Tuning a minibinder against a TetR-type protein

The target is an HTH TetR-type domain-containing protein from Actinomycetota, a member of a family best known for regulating transcription. The site considered here lies on helices in the C-terminal half of the sequence shown, and it mixes hydrophobic side chains with a few charged and polar ones.

Target sequence: MRPSSRNLILDAAIRVTEREGITGLTLESAAEEAGVTKGGLMYHFRTREELLLAIQRHLTGAWEERLAAELGKPLGEASARETTAAYARVGTEAGASKADLAFMVESATHPELAQVWNDLMNRWTPPTRSAEAQDVDLFLARLAVDGLWLYEATSGVPAPGPVREALRQRLMALTEAEDTDAT

Starting binder, 70 residues: DDEERRERLKKELILKIRQLIGLIAMLIVVERAKQDNGDDDDEDEELMEMLKELIRENIRQIEELIEEYQ

Predicted starting complex, target first:
């Protein structure tokens, strides 16, 4: 089944965002990029707000597809350690997209955009109420993944491959090592 | 205008603070690995020094954003 015109508009809007930033994204600029009329776009997205939310859902869906592929089993059958490790591996792969960064920045002052992303994060790196060492380590790993991702996204130049791999190895050891102590 | 500028600066400041938190977290991760590998692991020491420099630069950038925000 081929992509809908809705999906073609979303892909076009992402290209505009990556080229011109989120301030350059309007119903008109997205329509021009998609090769449709503004009226044709507005059939799918009546406001810029609706378009932004749809893009954020599209971006988070792409993230979840990559996370699911890395996990290799149904989410309901995975432990927090396994889902956090999947997040860490995907999140430390080569560079963040410019669209992901733009929407993360916009989410800082836009609660509905933030909620879309937070729903994903709650499924994959759920918060813990435990101060046990493993739960603290998983939380630390999440913070570190986010930090490395944000650093690479804002630096303009990805971390050199050997440095990224070295950091990834330390981070993955934290998420994949399991305390065999029964306490 | 000033309102739009301050909103943009606020977003940038929040981003830099989140980045700072993550850099500090990564420093702790590397420190934990260094303790597990022993004192002679030069790679962990070099990674820690690099992360400390990134943290200092991040703090400098936060200070600049605060000054621009007024």
């Amino acid at each position: 089944m081929r992509p809908s015109s809705r999906n073609l508009i979303l892909d076009a809007a992402i290209r505009v965002t990556e080229r011109e930033g989120i301030t350059g994204l309007t119903l008109e600029s997205a329509a021009e990029e998609a090769g449709v009329t503004k009226g044709g776009l507005m059939y799918h997205f009546r406001t810029r707000e609706e378009l932004l939310l749809a893009i954020q859902r599209h971006l988070t869906g792409a993230w979840e597809e990559r996370l699911a592929a890395e996990l290799g089993k149904p989410l309901g059958e995975a432990s927090a350690r396994e889902t956090t490790a999947a997040y860490a591996r995907v999140g430390t792969e080569a560079g963040a997209s410019k669209a992901d960064l733009a929407f993360m920045v916009e989410s800082a002052t836009h609660p509905e955009l933030a909620q879309v992303w937070n729903d994903l994060m709650n499924r994959w790196t759920p918060p813990t109420r435990s101060a046990e060492a493993q739960d603290v380590d998983l939380f630390l790993a999440r913070l570190a993944v986010d930090g490395l991702w944000l650093y690479e996204a804002t630096s303009g130049v990805p971390a050199p491959g050997p440095v990224r791999e070295a950091l990834r190895q330390r981070l993955m050891a934290l998420t994949e090592a399991e305390d065999t102590d029964a306490t | 205008d000033d309102e739009e500028r301050r909103e943009r600066l606020k977003k940038e400041l929040i981003l830099k603070i989140r980045q700072l938190i993550g850099l500090i977290a990564m420093l702790i991760v590397v420190e934990r690995a260094k303790q597990d590998n022993g004192d002679d692991d030069d790679e962990d020491e070099e990674l820690m020094e690099m992360l400390k420099e990134l943290i200092r630069e991040n703090i400098r950038q936060i200070e600049e954003l605060i000054e621009e925000y007024q």

All structures and binding effects described here were predicted by computer, and none was measured in a laboratory.

In the starting model, the binder's first helix lay along the site, running from the target's Val105, Glu106 and Thr109, past Leu150, Ala144 and Leu143, to Leu140 and Asp137. The second helix met the target's Tyr151, Val163, Leu167 and Arg170. Every residue numbered above 100 in what follows belongs to the target, and the rest belong to the binder. A script chose the mutations, and each variant was compared with the parent sequence, meaning the best design up to that point.

1. L23Y was predicted to strengthen binding. Leu23, on the first helix, had made no lasting contact with the target, whereas Tyr23 packed against the target's Tyr151. The longer aromatic side chain probably bridged a gap that leucine could not, and two tyrosine rings offer each other a broad surface. Other contacts shifted too: the binder's Lys10 met Thr109, Lys11 packed on Glu106, Met26 traded Leu167 for Gly147, and Leu15 left Leu150. This variant became the parent sequence.

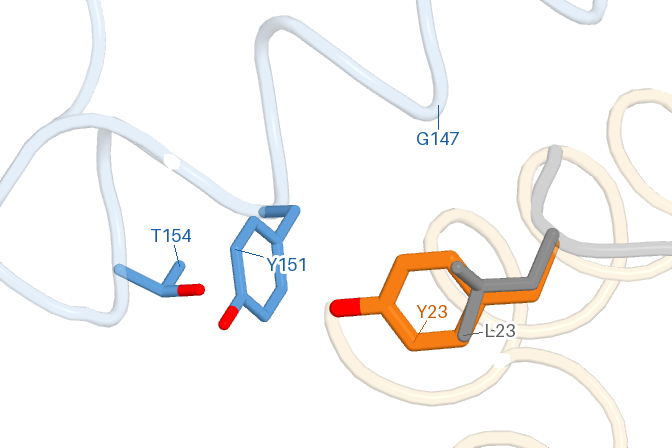
L23Y near the target's Gly147, Tyr151 and Thr154, with the old side chain in gray, the new one in orange and target residues in blue. Throughout, dashed lines are the polar contacts of just the one model drawn; the text goes by what most predictions agree on, which may be fewer bonds.

2. With L47F, computed binding went down sharply. Leu47, on the second helix, had rested against the target's Val163 and Arg170. Phenylalanine kept Val163 and reached Leu167 but lost Arg170. The binder's Met50 also came off Val163 and Lys10 off Thr109, and new contacts from Arg18 to Met104 and from Met26 to Leu167 did not make up the difference. The rigid ring may have been too bulky to sit here without displacing its neighbors. Leu47 stayed.

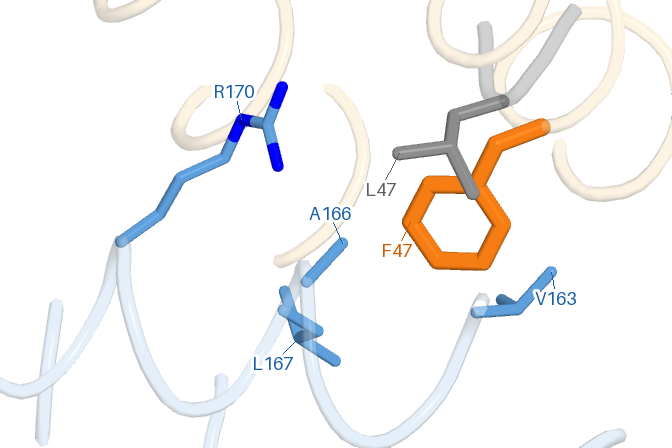
L47F with the target's Val163, Ala166, Leu167 and Arg170.

3. K11L was predicted to destabilize the complex. Lys11, early in the first helix, had been doing two jobs: it packed against the target's Val105, Glu106 and Thr109, and its charged tip formed a salt bridge with Glu106. Leucine held on to Val105 alone. The binder's Glu7 and Lys10 lost Thr109 as well, including a hydrogen bond from Glu7. A shorter, uncharged side chain apparently could not secure this end of the helix, and the mutation was dropped.

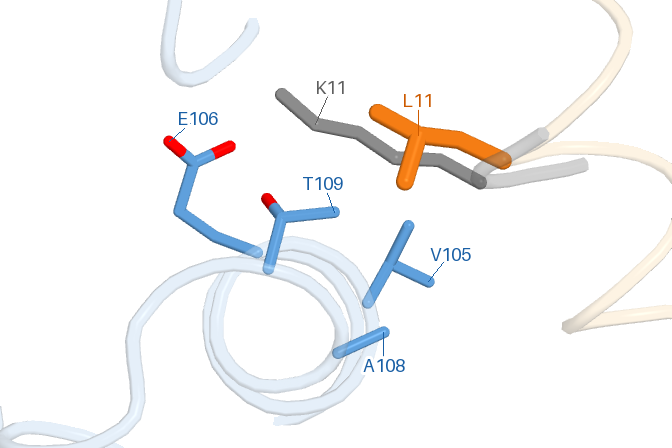
K11L beside the target's Val105, Glu106, Ala108 and Thr109.

4. G22P made the modelled interface deteriorate severely. Gly22, in the middle of the first helix, had only grazed the target's Leu143, Ala144 and Gly147. With proline there, no reliable binding pose emerged, so there were no new contacts to interpret. Proline lacks the backbone hydrogen needed for helical hydrogen bonding, and its ring takes up room that glycine leaves free. Either a distorted helix or crowding against the target could explain the result. Gly22 was retained.

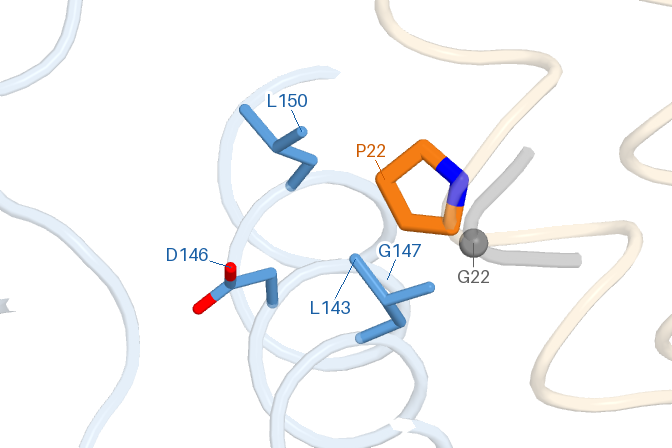
G22P with the target's Leu143, Asp146, Gly147 and Leu150.

5. M26L was predicted to stabilize the complex. Met26, on the first helix, had packed against the target's Ala144, Gly147 and Leu148, and leucine touched the same residues, so the contacts alone did not explain the gain. Alanine and glycine leave a shallow hollow on a helix surface. Leucine may have filled it more snugly, and it has less flexibility to give up on binding than methionine. The variant carrying L23Y + M26L became the parent sequence.

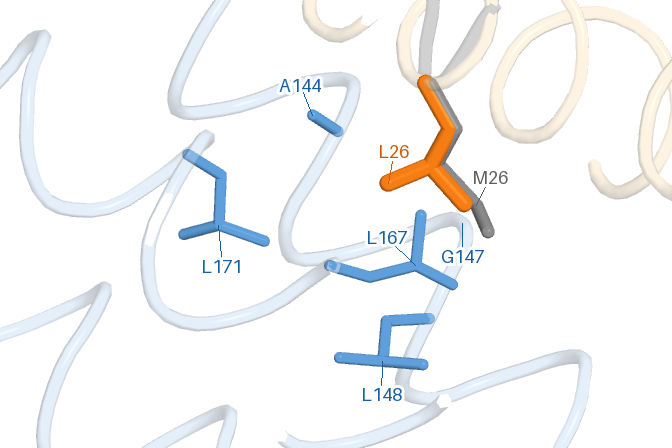
M26L among the target's Ala144, Gly147, Leu148, Leu167 and Leu171.

6. R18K left computed binding essentially unchanged. Arg18, on the first helix, had brushed the target's Met104 and Leu150, and lysine brushed only Leu150. Elsewhere, the binder's Asp41 gained a salt bridge with Arg170, and Glu7 no longer sat close to the like-charged Glu106, but neither brought a net benefit. Exchanging one long, positive side chain for another seemed to matter little at such a loosely engaged position. The parent sequence was kept.

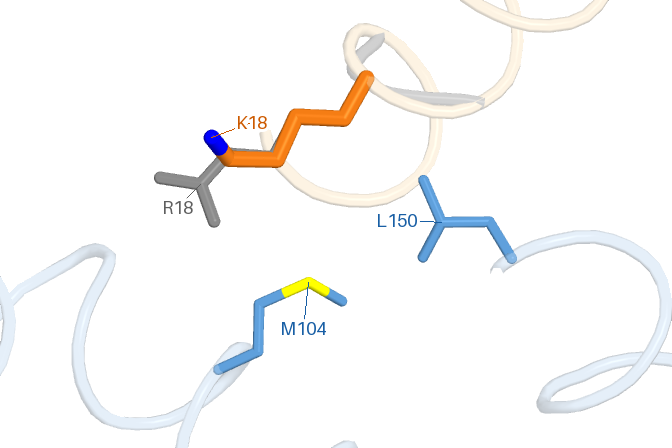
R18K near the target's Met104 and Leu150.

7. L47F, now made in the parent sequence containing Leu26, was predicted to weaken binding. Here Leu47 had packed against the target's Ala166, Leu167 and Arg170, while phenylalanine lay against Tyr151, Val163 and Leu167. The binder's Met50 moved from Val163 to Tyr151, Glu43 lost its salt bridge with Arg170, and Arg32 left Leu140. In both backgrounds, then, the ring gave up Arg170 and Met50 gave up Val163, which suggested that leucine let the second helix sit more comfortably. Leu47 again stayed.

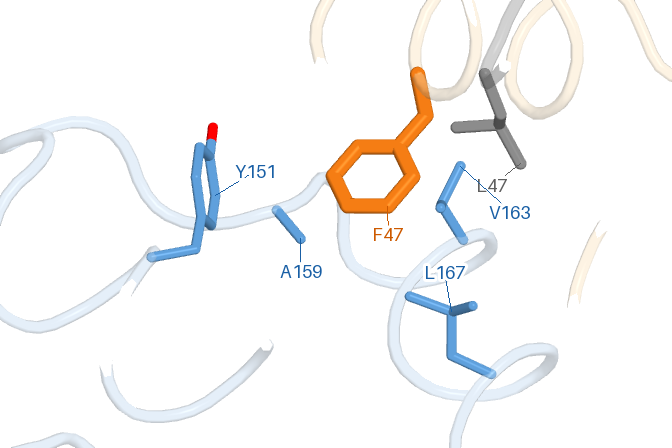
L47F with the target's Tyr151, Ala159, Val163 and Leu167, the old binder laid onto the new pose.

8. After I28A, the modelled interface was about as good as before. Ile28, toward the far end of the first helix, had packed against the target's Leu140, and alanine still did so. Trimming a large hydrophobic side chain to a methyl group is usually costly at a tightly buried position, so the extra bulk of isoleucine was probably contributing little. With no gain to show, the mutation was not carried forward.

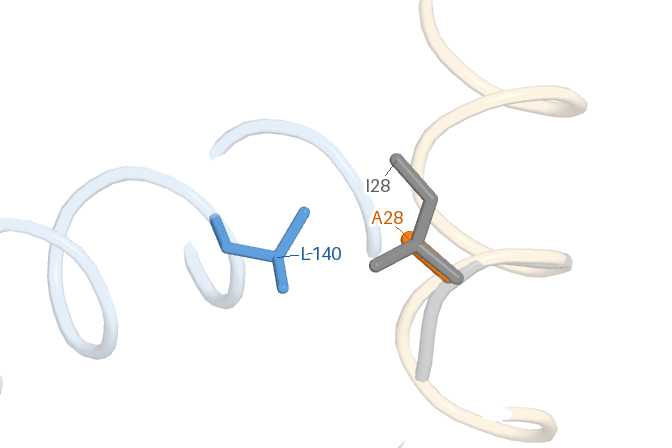
I28A next to the target's Leu140.

9. I28M made no appreciable difference to predicted binding. Methionine took over the contact with the target's Leu140, while the binder's Arg32 slipped off that residue and Glu7 moved away from Glu106. Small, branched and long flexible side chains had now performed alike at position 28, as one would expect of a spot on the rim of the interface with room to spare. Ile28 remained.

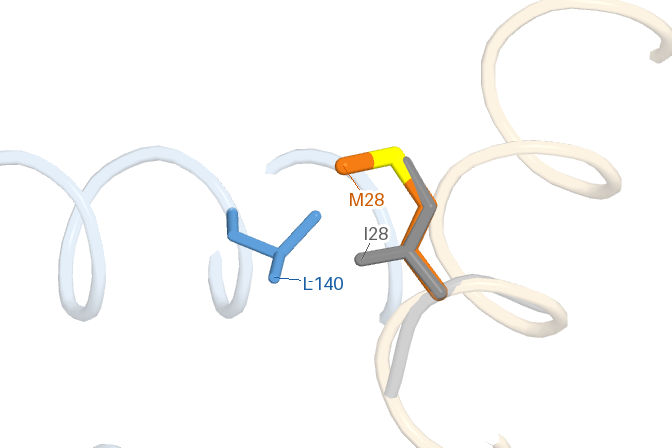
I28M next to the target's Leu140.

10. K34Y neither raised nor lowered computed binding to any real degree. Neither lysine nor tyrosine made a persistent target contact from this position late in the first helix, and the only contact change was the distant Glu7 parting from the target's Glu106. Tyrosine had found a partner at position 23, but here the ring seemed to have nothing within reach. The parent sequence stood.

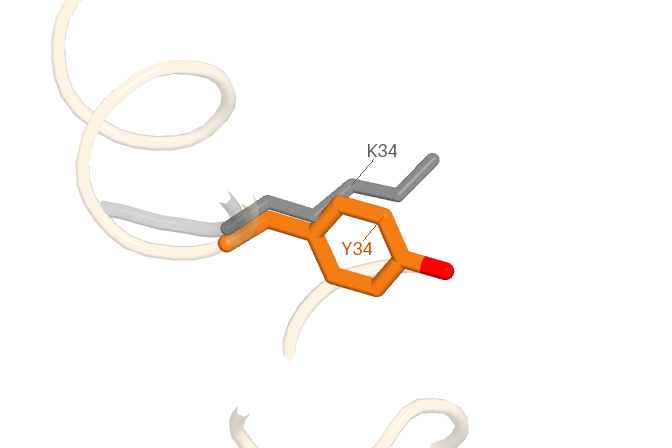
K34Y, with no target residue close enough to be drawn.

11. With E43R, the predicted stability of the complex held roughly steady. Glu43, on the second helix, had formed a salt bridge with the target's Arg170, whereas arginine only skimmed Pro162, Ala166 and Arg170. Reversing a charge beside its partner might be expected to hurt. However, exposed salt bridges are often worth little, and the binder's Asp44 still paired with Arg170, which may have cushioned the loss. The mutation was not adopted.

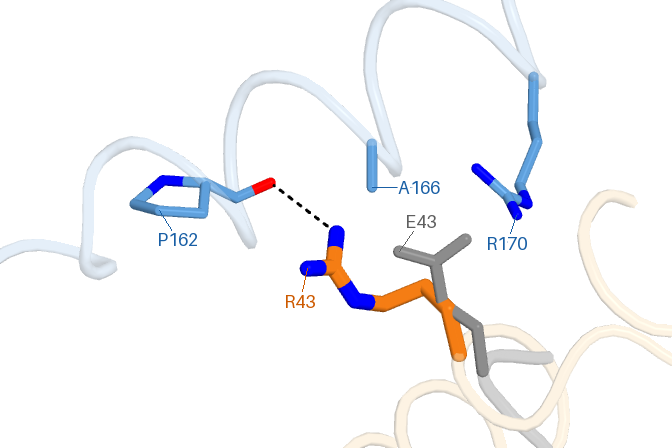
E43R near the target's Pro162, Ala166 and Arg170.

12. R32V was predicted to weaken binding drastically. Arg32, late in the first helix, had formed a salt bridge with the target's Asp137 and packed against Leu140. The valine variant could not be placed on the target with any confidence. Since the Leu140 contact had vanished harmlessly with I28M, the salt bridge was the likelier loss to matter, although valine's weaker preference for helices may also have played a part. Arg32 was kept.

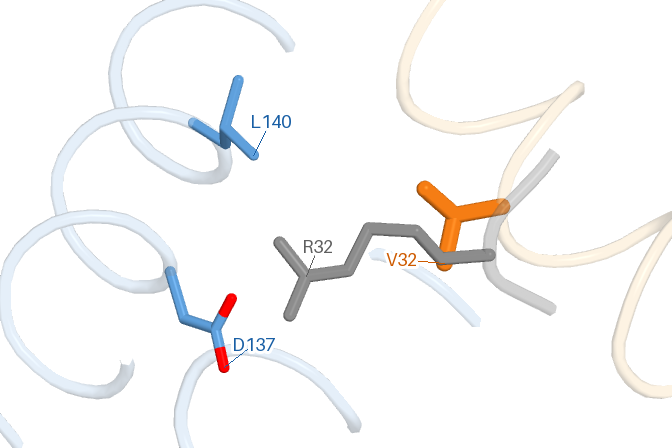
R32V with the target's Asp137 and Leu140.

13. V30T sent computed binding steeply down. Val30, on the first helix, had made only glancing contact with the target's Leu167 and Arg170, and threonine did the same. The binder's Arg32 left Leu140, Glu43 lost its salt bridge with Arg170, and Glu7 drew away from Glu106. Each of those changes had also occurred without penalty, so the contacts offered little explanation. Threonine resembles valine in shape but swaps a methyl for a hydroxyl, which may have been poorly accommodated in a sheltered spot near Leu167. Val30 stayed.

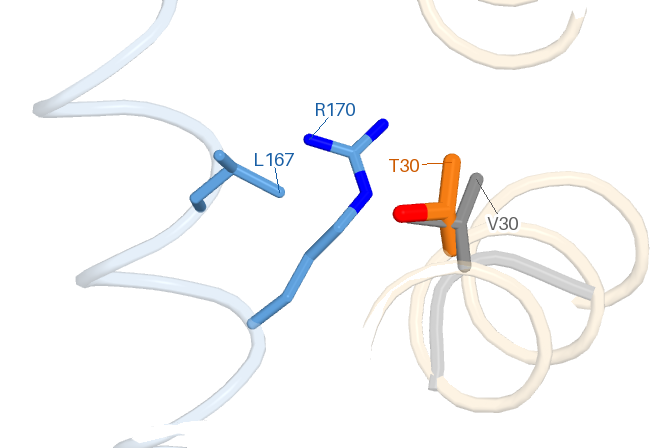
V30T beside the target's Leu167 and Arg170.

14. The modelled interface deteriorated markedly with L26V. Leu26 had covered the target's Ala144, Gly147 and Leu148, while valine touched Ala144 and Leu167 and lost the other two. The binder's Glu43 and Leu47 both lost their hold on Arg170, and Lys11 stopped packing against Glu106. Valine is shorter than leucine or methionine and branches right beside the backbone, so it probably left the hollow underfilled and let the binder shift. The parent sequence kept Leu26.

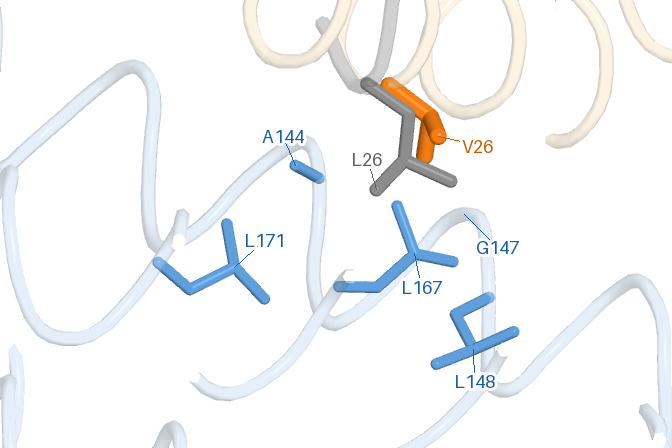
L26V among the target's Ala144, Gly147, Leu148, Leu167 and Leu171.

15. L26Y was predicted to destabilize the complex severely. Where leucine had nestled against the target's Ala144, Gly147 and Leu148, tyrosine yielded no dependable model of the bound state. Its large ring and polar tip were probably more than this hydrophobic hollow could accept. Together with the methionine and valine results, this pointed to a narrow preference for size and shape at position 26. The mutation was discarded.

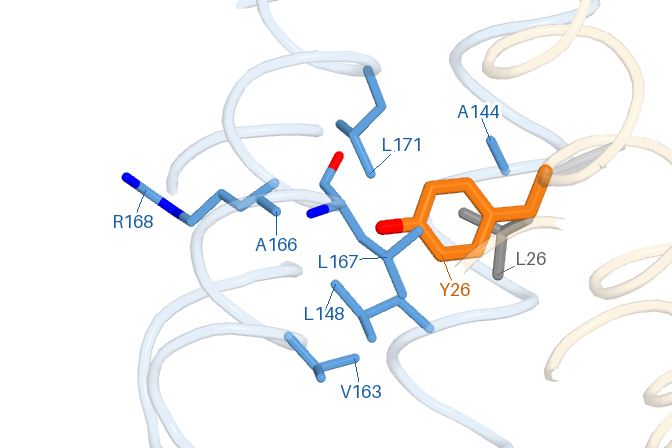
L26Y laid onto the earlier design's pose, with target residues including Ala144, Leu148, Leu167 and Leu171.

16. K11D lowered computed binding. Like leucine before it, aspartate retained only the target's Val105, giving up the salt bridge with Glu106 and the packing against Glu106 and Thr109. The binder's Glu7 again lost its hydrogen bond and packing with Thr109, and it moved away from Glu106. Repulsion between aspartate and Glu106 was possible, but uncharged leucine had also fared worse, so the simpler explanation was the loss of lysine's reach and positive charge. Lys11 remained.

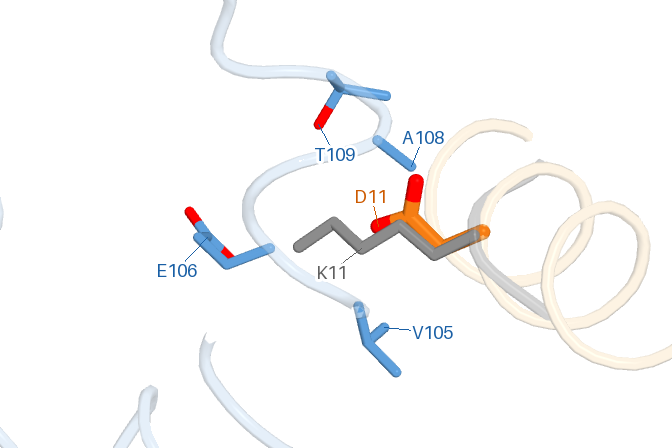
K11D beside the target's Val105, Glu106, Ala108 and Thr109.

17. I21T had little effect on predicted binding. Ile21, midway along the first helix, had packed against the target's Leu143, and threonine preserved that contact. The only loss was the packing of the binder's Arg32 on Leu140. Threonine was tolerated here far better than at position 30, perhaps because its methyl group could face Leu143 while its hydroxyl stayed open to water. The parent sequence was unchanged.

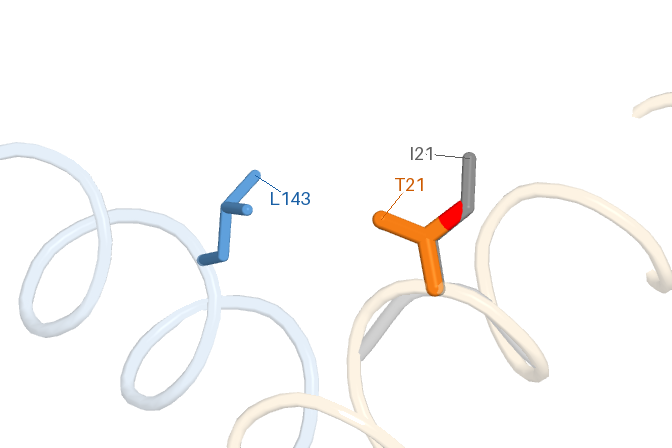
I21T next to the target's Leu143.

The best design overall was L23Y + M26L. It had a confidently modelled interface and was predicted to bind far better than the starting binder.

Final sequence: DDEERRERLKKELILKIRQLIGYIALLIVVERAKQDNGDDDDEDEELMEMLKELIRENIRQIEELIEEYQ

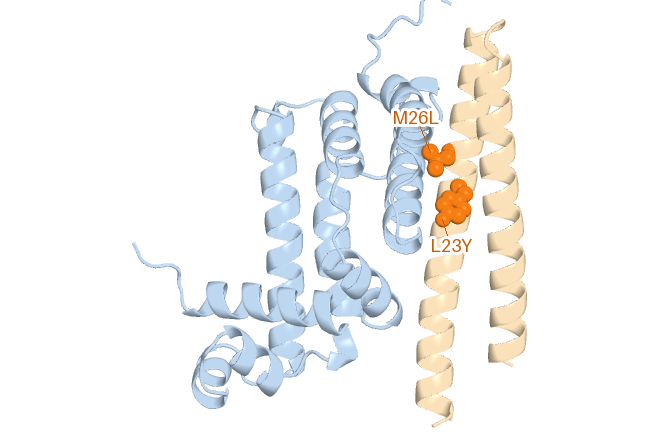
The whole final complex, with the target in pale blue, the binder in pale orange and the side chains that differ from the start as orange spheres.

For this target, the predictions favored a helix with a closely fitted hydrophobic center and a positive charge toward each end. In the center, binder position 26 did best with leucine against the target's Ala144, Gly147 and Leu148, and position 23 benefited from a tyrosine that could reach Tyr151. At the ends, the models preferred Lys11 paired with the target's Glu106 and Arg32 paired with Asp137. They also favored keeping glycine at 22, nonpolar valine at 30 and, on the second helix, leucine at 47. The binder's Ala25 and Val29 added further packing but were never varied.

Positions 18, 21, 28, 34 and 43 accepted the substitutions tried without a clear gain or loss. The changes to avoid, on these predictions, were proline at 22, valine or tyrosine at 26, a polar threonine at 30, a bulky ring at 47, and shorter side chains lacking the positive charge at 11 or 32.